The target is a resolvase/invertase-type recombinase catalytic domain-containing protein from Bacillaceae, possibly just one domain of it: MKKQTKAFGYFLVEKEFAESNHEYYQQIFKGFEEICKHKNLKLVKVYEDRFSDESKPQPTKELCKLIRKKNKGDYLINFALGRYMIMSPDGQLEII

The starting binder is a nanobody (VHH): EVQLVESGGGLVQAGGSLRLSCVASGIDSPSIVLAWYRQPPGNERDWVATIFIGATYYADSVKGRFTVSRDNAKNTLYLQMNSLEPEDTATYYCWDGDYEIWGQGTLVTVSS

Modelled complex:
């Protein structure tokens, strides 16, 4: 039985930005889907941490959940600084 | 067994610089999530900086003064600390998010 290679996404976002910019926020998730289509990957989930001034942009529950769920052969895609940062299973980093 | 060992701490005057290192042993490949925390005397451990898949993140109190980086060939995480202030005095800890382990810490003391 043939299995499609899996990908997990991550997005750290400021809470107020996400709530105030719904259209842009949705475009970010579309970007994860588009990348996965072009690379023939199954996008399993985009994990999201939201932060405020008090919570600081640190690794939290969702990033840790992603790391626990990922298997060795899976891709990771991080949206940061307006770009997608893609880590292939062999550890190569691509920035789109 | 995965272990993290910090080094590079010491006594420095305000305005000075230090570079901390954290060497990982017992790993097969570079970890995906690495971070620095610090514990000021008598206080809770506070987040300082994180490196994750091509991105770096900083606490507001250190942004512009501290730089986190890594050398995967040496399994080493770095923290370059510039323009140090007495409020930066703390024991600095390396954290590996893949194994959820801490180093033993390295003390940084900044005198006025």
């Amino acid at each position: 039985m043939k299995k499609q290679t899996k990908a997990f996404g991550y997005f750290l976002v400021e809470k107020e930005f996400a709530e105030s910019n719904h259209e842009y926020y949705q475009q970010i998730f579309k970007g994860f889907e588009e990348i996965c289509k072009h690379k023939n990957l199954k996008l399993v989930k985009v994990y999201e941490d939201r932060f405020s001034d008090e919570s600081k942009p640190q690794p939290t529950k969702e990033l840790c959940k992603l790391i626990r769920k990922k298997n060795k052969g899976d891709y990771l895609i991080n949206f940061a600084l307006g770009r997608y940062m893609i880590m292939s299973p062999d550890g190569q980093l691509e920035i789109i | 067994e995965v272990q993290l060992v910090e080094s590079g701490g010491g006594l420095v005057q305000a305005g000075g610089s230090l570079r901390l290192s954290c060497v990982a042993s017992g790993i097969d490949s570079p970890s995906i999530v690495l971070a620095w925390y610090r514990q000021p005397p008598g206080n809770e451990r506070d987040w300082v900086a994180t490196i994750f898949i091509g991105a770096t993140y900083y606490a507001d109190s250190v942004k512009g003064r501290f730089t986190v980086s890594r050398d995967n060939a040496k399994n080493t995480l770095y923290l370059q600390m510039n323009s140090l202030e007495p409020e930066d005095t703390a024991t600095y800890y390396c954290w590996d998010g893949d194994y959820e382990i801490w180093g033993q810490g390295t003390l940084v003391t900044v005198s006025s």

The site on the target combines a helix (Leu63, Cys64, Ile67, Arg68), a largely hydrophobic set of strand residues (Tyr10, Leu12, Leu76, Asn78, Met85, Met87) and a loop from Lys56 to Pro59. At the start, the binder's CDR1 and CDR3 touch the helix, CDR2 lies mainly along the strands, and framework Trp47 meets the loop.

Every structure here is computed, and every gain, loss or tie is likewise an estimate with no measurement behind it. Each variant is compared with the template, meaning the best design so far. Edits are always to the binder, and numbering runs sequentially along each chain, not by an antibody scheme.

## Variant 1: position 52

Isoleucine in place of Phe52, in CDR2, is predicted to bind better. The phenylalanine packs against the target's Tyr10, Leu63 and Asn78. Isoleucine keeps the first two contacts and forms a backbone hydrogen bond to Asn78. The pose shifts, bringing binder Pro30 onto target Met87 and Gly91 while loosening contact with target Pro59. The smaller side chain may let CDR2 settle against the strand. This becomes the template.

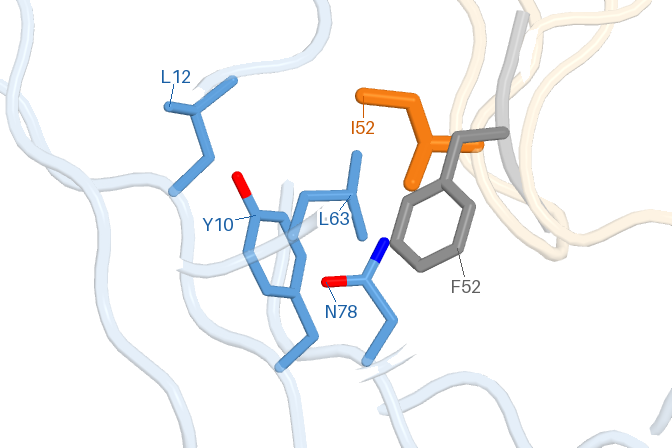
Isoleucine in place of Phe52 near target Tyr10, Leu63 and Asn78, with the old side chain gray, the new one orange and target residues blue. Here and below, any dashes link polar atoms that lie close in one sampled model; the description keeps to bonds found in a majority of the models.

## Variant 2: positions 53, 55 and 98

Phenylalanine in place of Ile53, proline in place of Ala55 and alanine in place of Asp98 together rank far worse. In the template, these residues touch the target's Leu76 and Asn78, Met85, and Ile67, respectively. The variant has no reliable docked structure, so the damage cannot be traced to one edit.

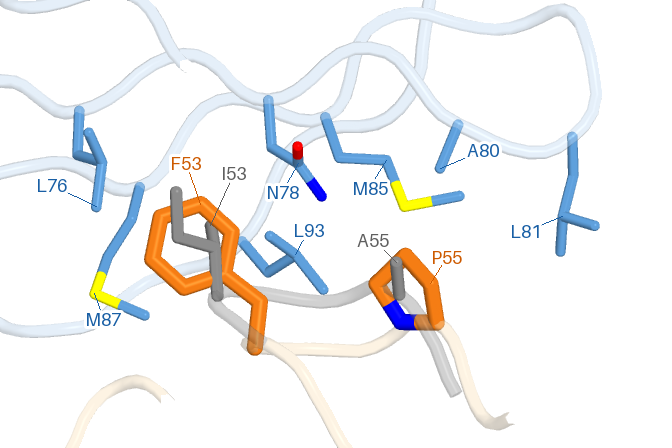
Phenylalanine in place of Ile53 and proline in place of Ala55, with target Leu76, Asn78, Met85 and Met87.

## Variant 3: position 30

With arginine in place of Pro30, in CDR1, predicted binding is reduced. Proline rests on the target's Met87 and Gly91. Arginine retains both and adds hydrogen bonds to the target backbone at Asn71, Lys72, Asp74 and Pro89. The extra contacts do not explain the loss, though exchanging a rigid residue for a flexible one may carry a cost.

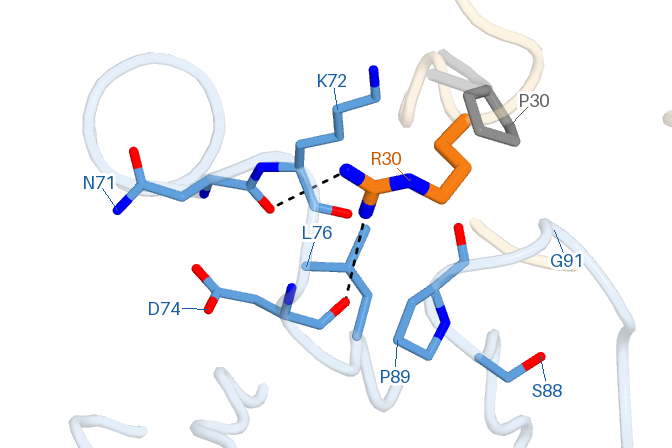
Arginine in place of Pro30, with target Asn71, Lys72, Asp74 and Pro89.

## Variant 4: positions 30, 32 and 57

A variant with glutamate in place of Pro30, tyrosine in place of Ile32 and methionine in place of Tyr57 is much less likely to bind, by the model. Ile32 normally sits among the target's Leu66, Ile67, Lys70 and Leu76, and Tyr57 covers target Leu12 and Pro57. No convincing pose emerges. Crowding at 32 is one possibility, but the edits cannot be separated.

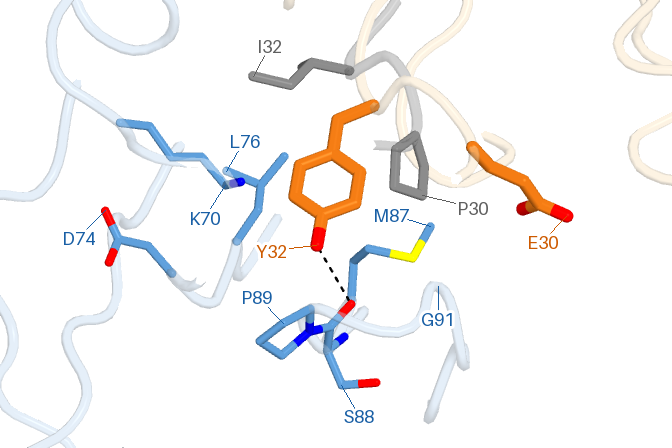
Tyrosine in place of Ile32 and glutamate in place of Pro30, with target Lys70, Leu76 and Met87.

## Variant 5: position 53

Tyrosine in place of Ile53 is predicted to be very harmful. Isoleucine lies against the target's Leu76 and Asn78, and this edit alone leaves the model unable to place the binder with confidence. An aromatic ring is probably too bulky here, which would also fit variant 2.

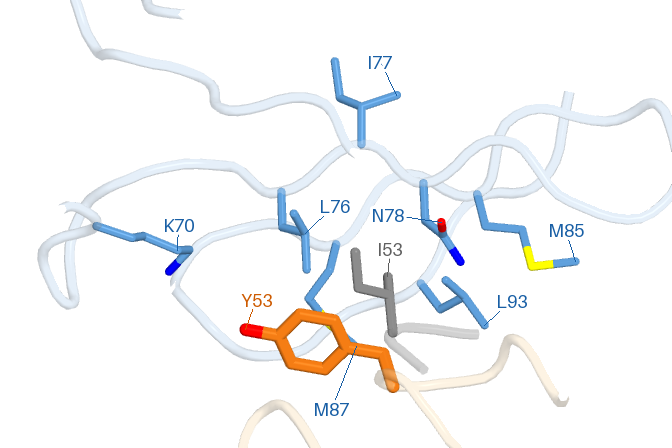
Tyrosine in place of Ile53, with target Leu76, Asn78, Met85 and Met87.

## Variant 6: position 97

Leucine in place of Gly97, in CDR3, improves predicted binding. Glycine only grazes the target's Ile67, whereas leucine packs on Thr60, Cys64 and Ile67. Binder Ile32 also reaches target Leu63. The likely benefit is that a hydrophobic side chain now covers helix surface that glycine leaves bare. The template now carries Ile52 and Leu97.

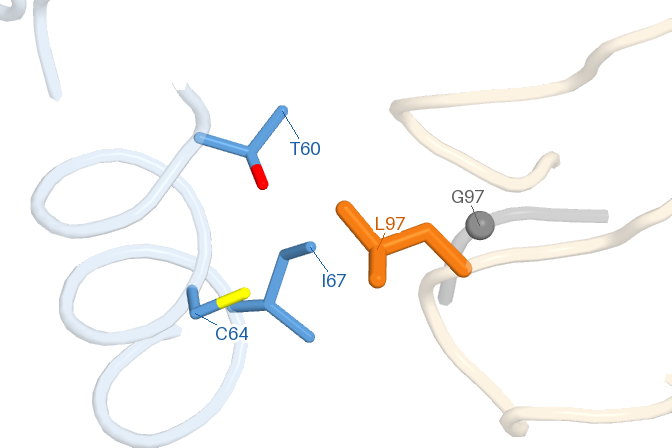
Leucine in place of Gly97, with target Thr60, Cys64 and Ile67.

## Variant 7: positions 28, 50 and 97

Glycine in place of Asp28, isoleucine in place of Thr50 and isoleucine in place of Leu97 rank far worse as a set. Position 28 loses the target's Lys72, position 50 loses its light touch on Gln58, and position 97 keeps only Cys64. A salt bridge appears between binder Asp46 and target Lys56, but evidently does not compensate. Thinner coverage of the helix may contribute, although no edit is isolated.

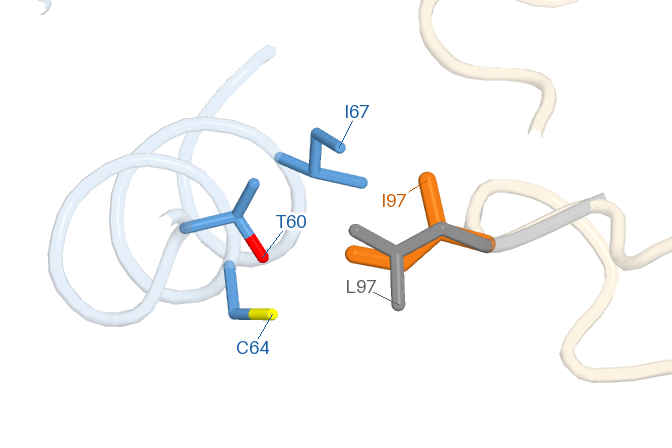
Isoleucine in place of Leu97, with target Thr60, Cys64 and Ile67.

## Variant 8: position 30

Arginine in place of Pro30, now on the Leu97 template, is predicted to bind much worse. Proline here touches the target's Met87, Asp90 and Gly91. Arginine gives up Asp90 and hydrogen-bonds to the backbone of target Lys72 and Asp74, while binder Ile32 and Tyr57 lose target Leu63 and Gln58. As in variant 3, new hydrogen bonds at this edge bring no net gain.

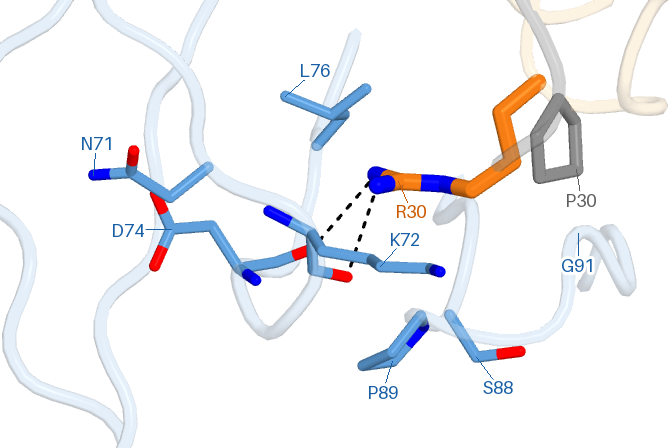
Arginine in place of Pro30, with target Lys72, Asp74, Pro89 and Gly91.

## Variant 9: position 32

Asparagine in place of Ile32, in CDR1, leaves predicted binding essentially unchanged. Of isoleucine's target partners, Leu63, Ile67 and Leu76, only Leu76 remains, and binder Ile52 loses its backbone bond to target Asn78. Meanwhile, binder Asp28 forms a salt bridge with target Lys72, Val33 picks up target Ile67, and Tyr37 hydrogen-bonds to target Gln58. Gains and losses seem to cancel, and the template keeps Ile32.

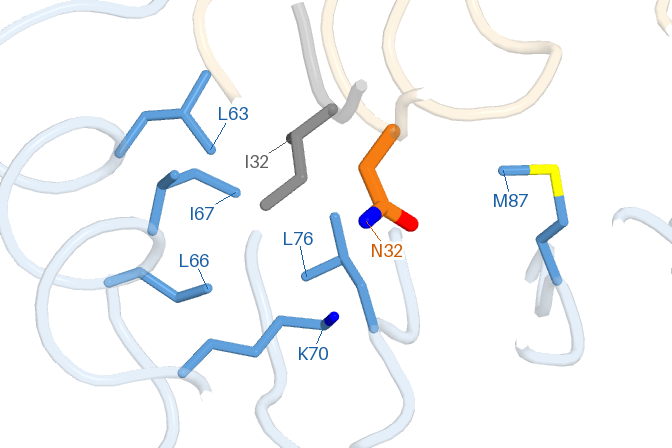
Asparagine in place of Ile32, with target Leu63, Ile67 and Leu76.

## Variant 10: position 53

Valine in place of Ile53 ranks worse. Though one carbon shorter, it still touches the target's Leu76 and Asn78. The differences lie elsewhere, with binder Pro30 leaving target Met87 and Ile32 leaving target Leu63. On this template, the shorter side chain may seat the neighboring loop less well.

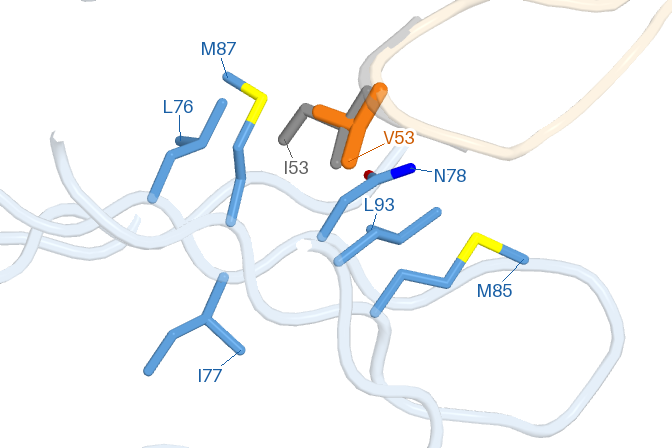
Valine in place of Ile53, with target Leu76, Asn78, Met85 and Met87.

## Variant 11: position 31

Threonine in place of Ser31, in CDR1, makes the design less likely to bind, by the model. Both side chains merely brush the target's Met87, so the local contacts offer no explanation. The effect may be indirect, since binder Pro30 and Ile32, on either side, lose target Asp90 and Leu63.

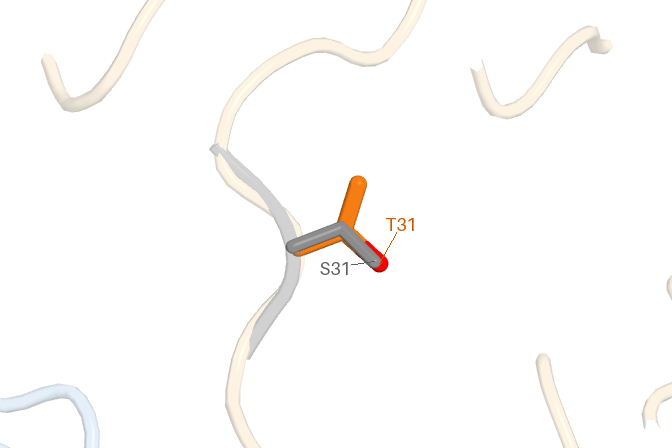
Threonine in place of Ser31, with no target residue near enough to be drawn.

## Variant 12: positions 52, 57 and 98

With leucine in place of Ile52, tryptophan in place of Tyr57 and phenylalanine in place of Asp98, predicted binding is sharply reduced. The original residues contact the target's Tyr10, Leu63 and Asn78 (from 52), Leu12 and Gln58 (from 57), and Ile67 (from 98). The altered binder finds no dependable pose, leaving each edit's share unknown.

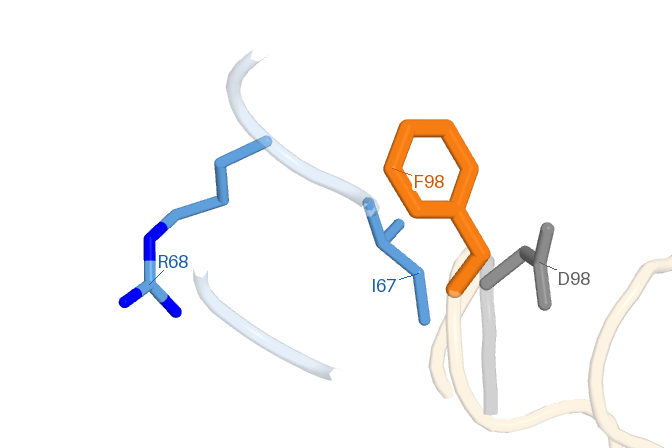
Phenylalanine in place of Asp98, laid onto the template's pose, with target Ile67 and Arg68.

## Variant 13: position 30

Serine in place of Pro30 is predicted to be harmful. It holds on to the target's Met87 but loses Asp90 and Gly91. Since a small polar residue and a long charged one both fall short, proline's ring may help by shaping CDR1 against this target loop.

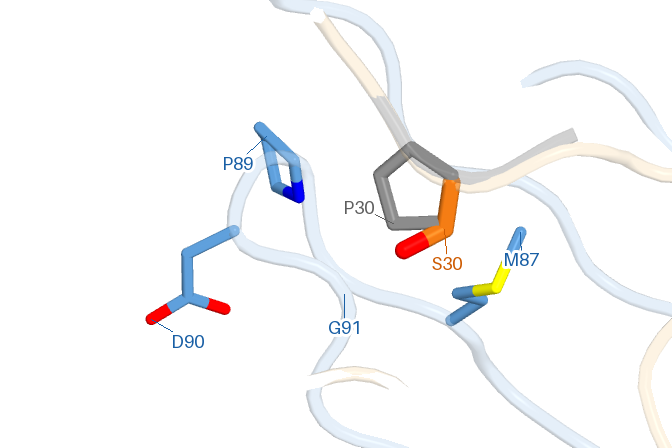
Serine in place of Pro30, with target Met87, Asp90 and Gly91.

## Variant 14: positions 53, 58 and 98

Glycine in place of Ile53, phenylalanine in place of Tyr58 and phenylalanine in place of Asp98 are together predicted to bind far worse. Glycine removes the side chain that covers the target's Leu76 and Asn78. Tyr58 has only a marginal contact with target Glu54, and Asp98 rests on target Ile67. Lost packing at 53 is a plausible cause, but with three edits and no trustworthy pose it remains a guess.

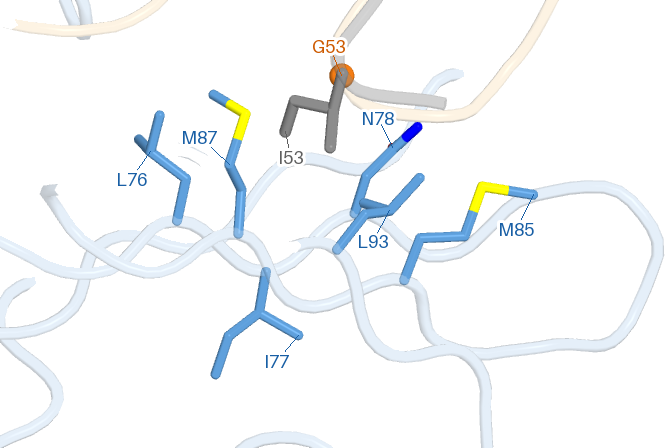
Glycine in place of Ile53, laid onto the template's pose, with target Leu76, Asn78 and Met87.

## Variant 15: position 97

Lysine in place of Leu97 ranks worse. Leucine's packing on the target's Thr60, Cys64 and Ile67 fades to glancing contact. A flexible, charged side chain seems a poor substitute on this mostly nonpolar patch, consistent with variant 6.

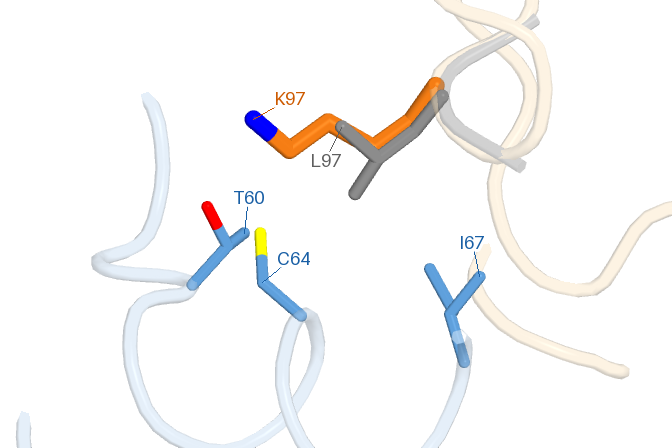
Lysine in place of Leu97, with target Thr60, Cys64 and Ile67.

## Variant 16: position 52

Leucine in place of Ile52 greatly reduces predicted binding. It still packs on the target's Tyr10 and Leu63 and touches Asn78, but the backbone hydrogen bond is gone. Binder Tyr57 also slips off target Leu12 and Gln58. The two side chains are isomers, so shape, and its effect on how CDR2 sits, probably matters beyond hydrophobicity.

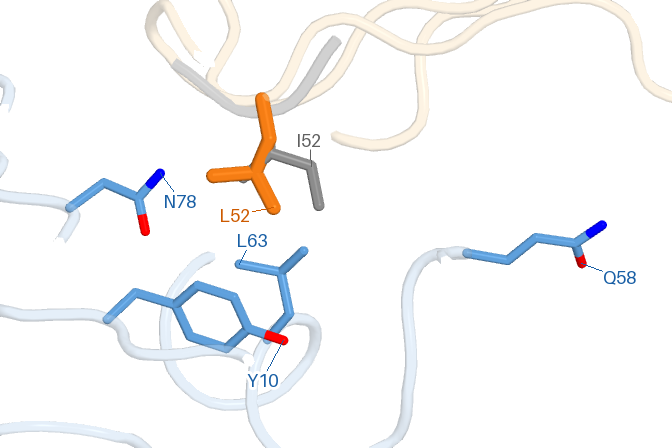
Leucine in place of Ile52, with target Tyr10, Leu63 and Asn78.

## Variant 17: position 55

Tyrosine in place of Ala55, in CDR2, is predicted to bind much worse. Alanine sits on the target's Met85. Tyrosine instead reaches target Ala80 and Leu81, hydrogen-bonding to the Ala80 backbone. Binder Ile52 loses its backbone bond to target Asn78 and Pro30 loses target Met87, suggesting that the ring pushes the binder out of position.

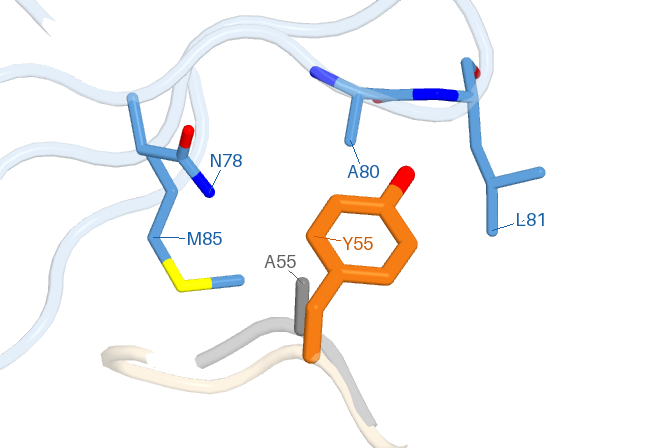
Tyrosine in place of Ala55, with target Ala80, Leu81 and Met85.

## Variant 18: positions 32, 52 and 53

Asparagine in place of Ile32, phenylalanine in place of Ile52 and valine in place of Ile53 together rank better. The pose shifts. Phe52 now both packs on the target's Tyr10, Leu63 and Asn78 and makes the backbone bond to Asn78, which it lacks in the starting design. Val53 adds target Met85 and Met87 to Leu76 and Asn78, while Asn32 keeps target Ile67 and Leu76. Binder Tyr37 hydrogen-bonds to target Gln58, and Pro30 lifts away from its former partners.

Singly, Asn32 is neutral, Val53 ranks worse, and Phe52 trails isoleucine in variant 1. The smaller neighbors may make room for the ring, but the credit belongs to the combination. All three edits enter the template.

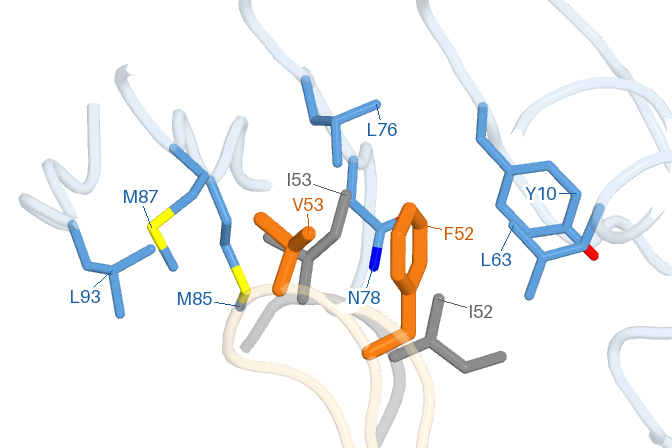
Valine in place of Ile53 and phenylalanine in place of Ile52, with target Tyr10, Leu63, Leu76, Asn78, Met85 and Met87.

## Variant 19: positions 54, 57 and 100

Proline in place of Gly54, phenylalanine in place of Tyr57 and threonine in place of Glu100 make binding far less likely, by the model. Gly54 lies lightly against the target's Met85 and Leu93, Tyr57 packs on Leu12 and Pro59 and hydrogen-bonds to Asn78, and Glu100 pairs with Arg68. The edits restrict the backbone, remove a hydroxyl and remove a charge. No credible pose remains, and any of them could be responsible.

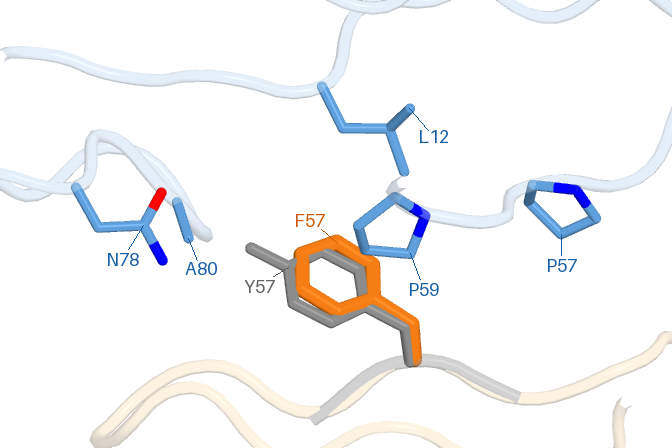
Phenylalanine in place of Tyr57, laid onto the template's pose, with target Leu12, Pro59 and Asn78.

## What this target wants

The best design is variant 18, which has a confidently modelled interface and is predicted to bind far better than the start: EVQLVESGGGLVQAGGSLRLSCVASGIDSPSNVLAWYRQPPGNERDWVATIFVGATYYADSVKGRFTVSRDNAKNTLYLQMNSLEPEDTATYYCWDLDYEIWGQGTLVTVSS

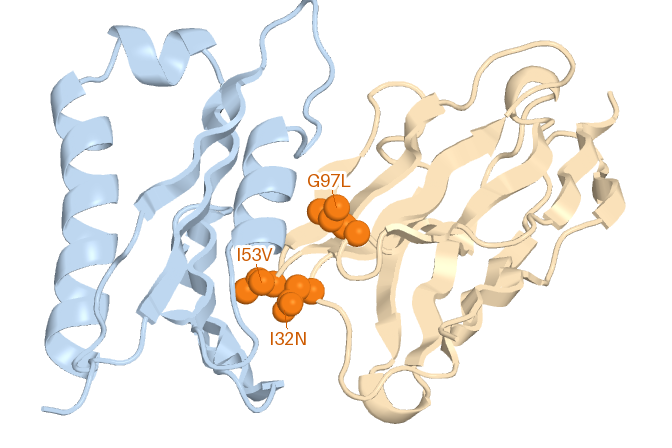
The whole final complex, with the target pale blue, the binder pale orange and side chains that differ from the start as orange spheres.

Relative to the start, it carries Asn32, Val53 and Leu97, with position 52 back at phenylalanine.

On the target's strands, the predictions favor a hydrophobic residue at binder position 52 that covers Tyr10 and Leu63 and allows the backbone bond to Asn78. Beside it, they favor a compact branched residue at 53, over target Leu76. The two are best chosen together: isoleucine at both, or Phe52 and Val53 alongside Asn32. On the helix they favor leucine at 97, against target Cys64 and Ile67, with binder Val33 nearby.

The binder's Tyr37, Trp47 and Thr50 hold the target loop, Tyr57 spans target Leu12 and Asn78, and Glu100 forms a salt bridge with target Arg68. None is edited alone, so their individual worth is uncertain.

The predictions disfavor tyrosine at 53 or 55, leucine at 52, lysine at 97, threonine at 31, and arginine or serine at 30. They also warn against adding hydrogen bonds at the rim if the central packing suffers.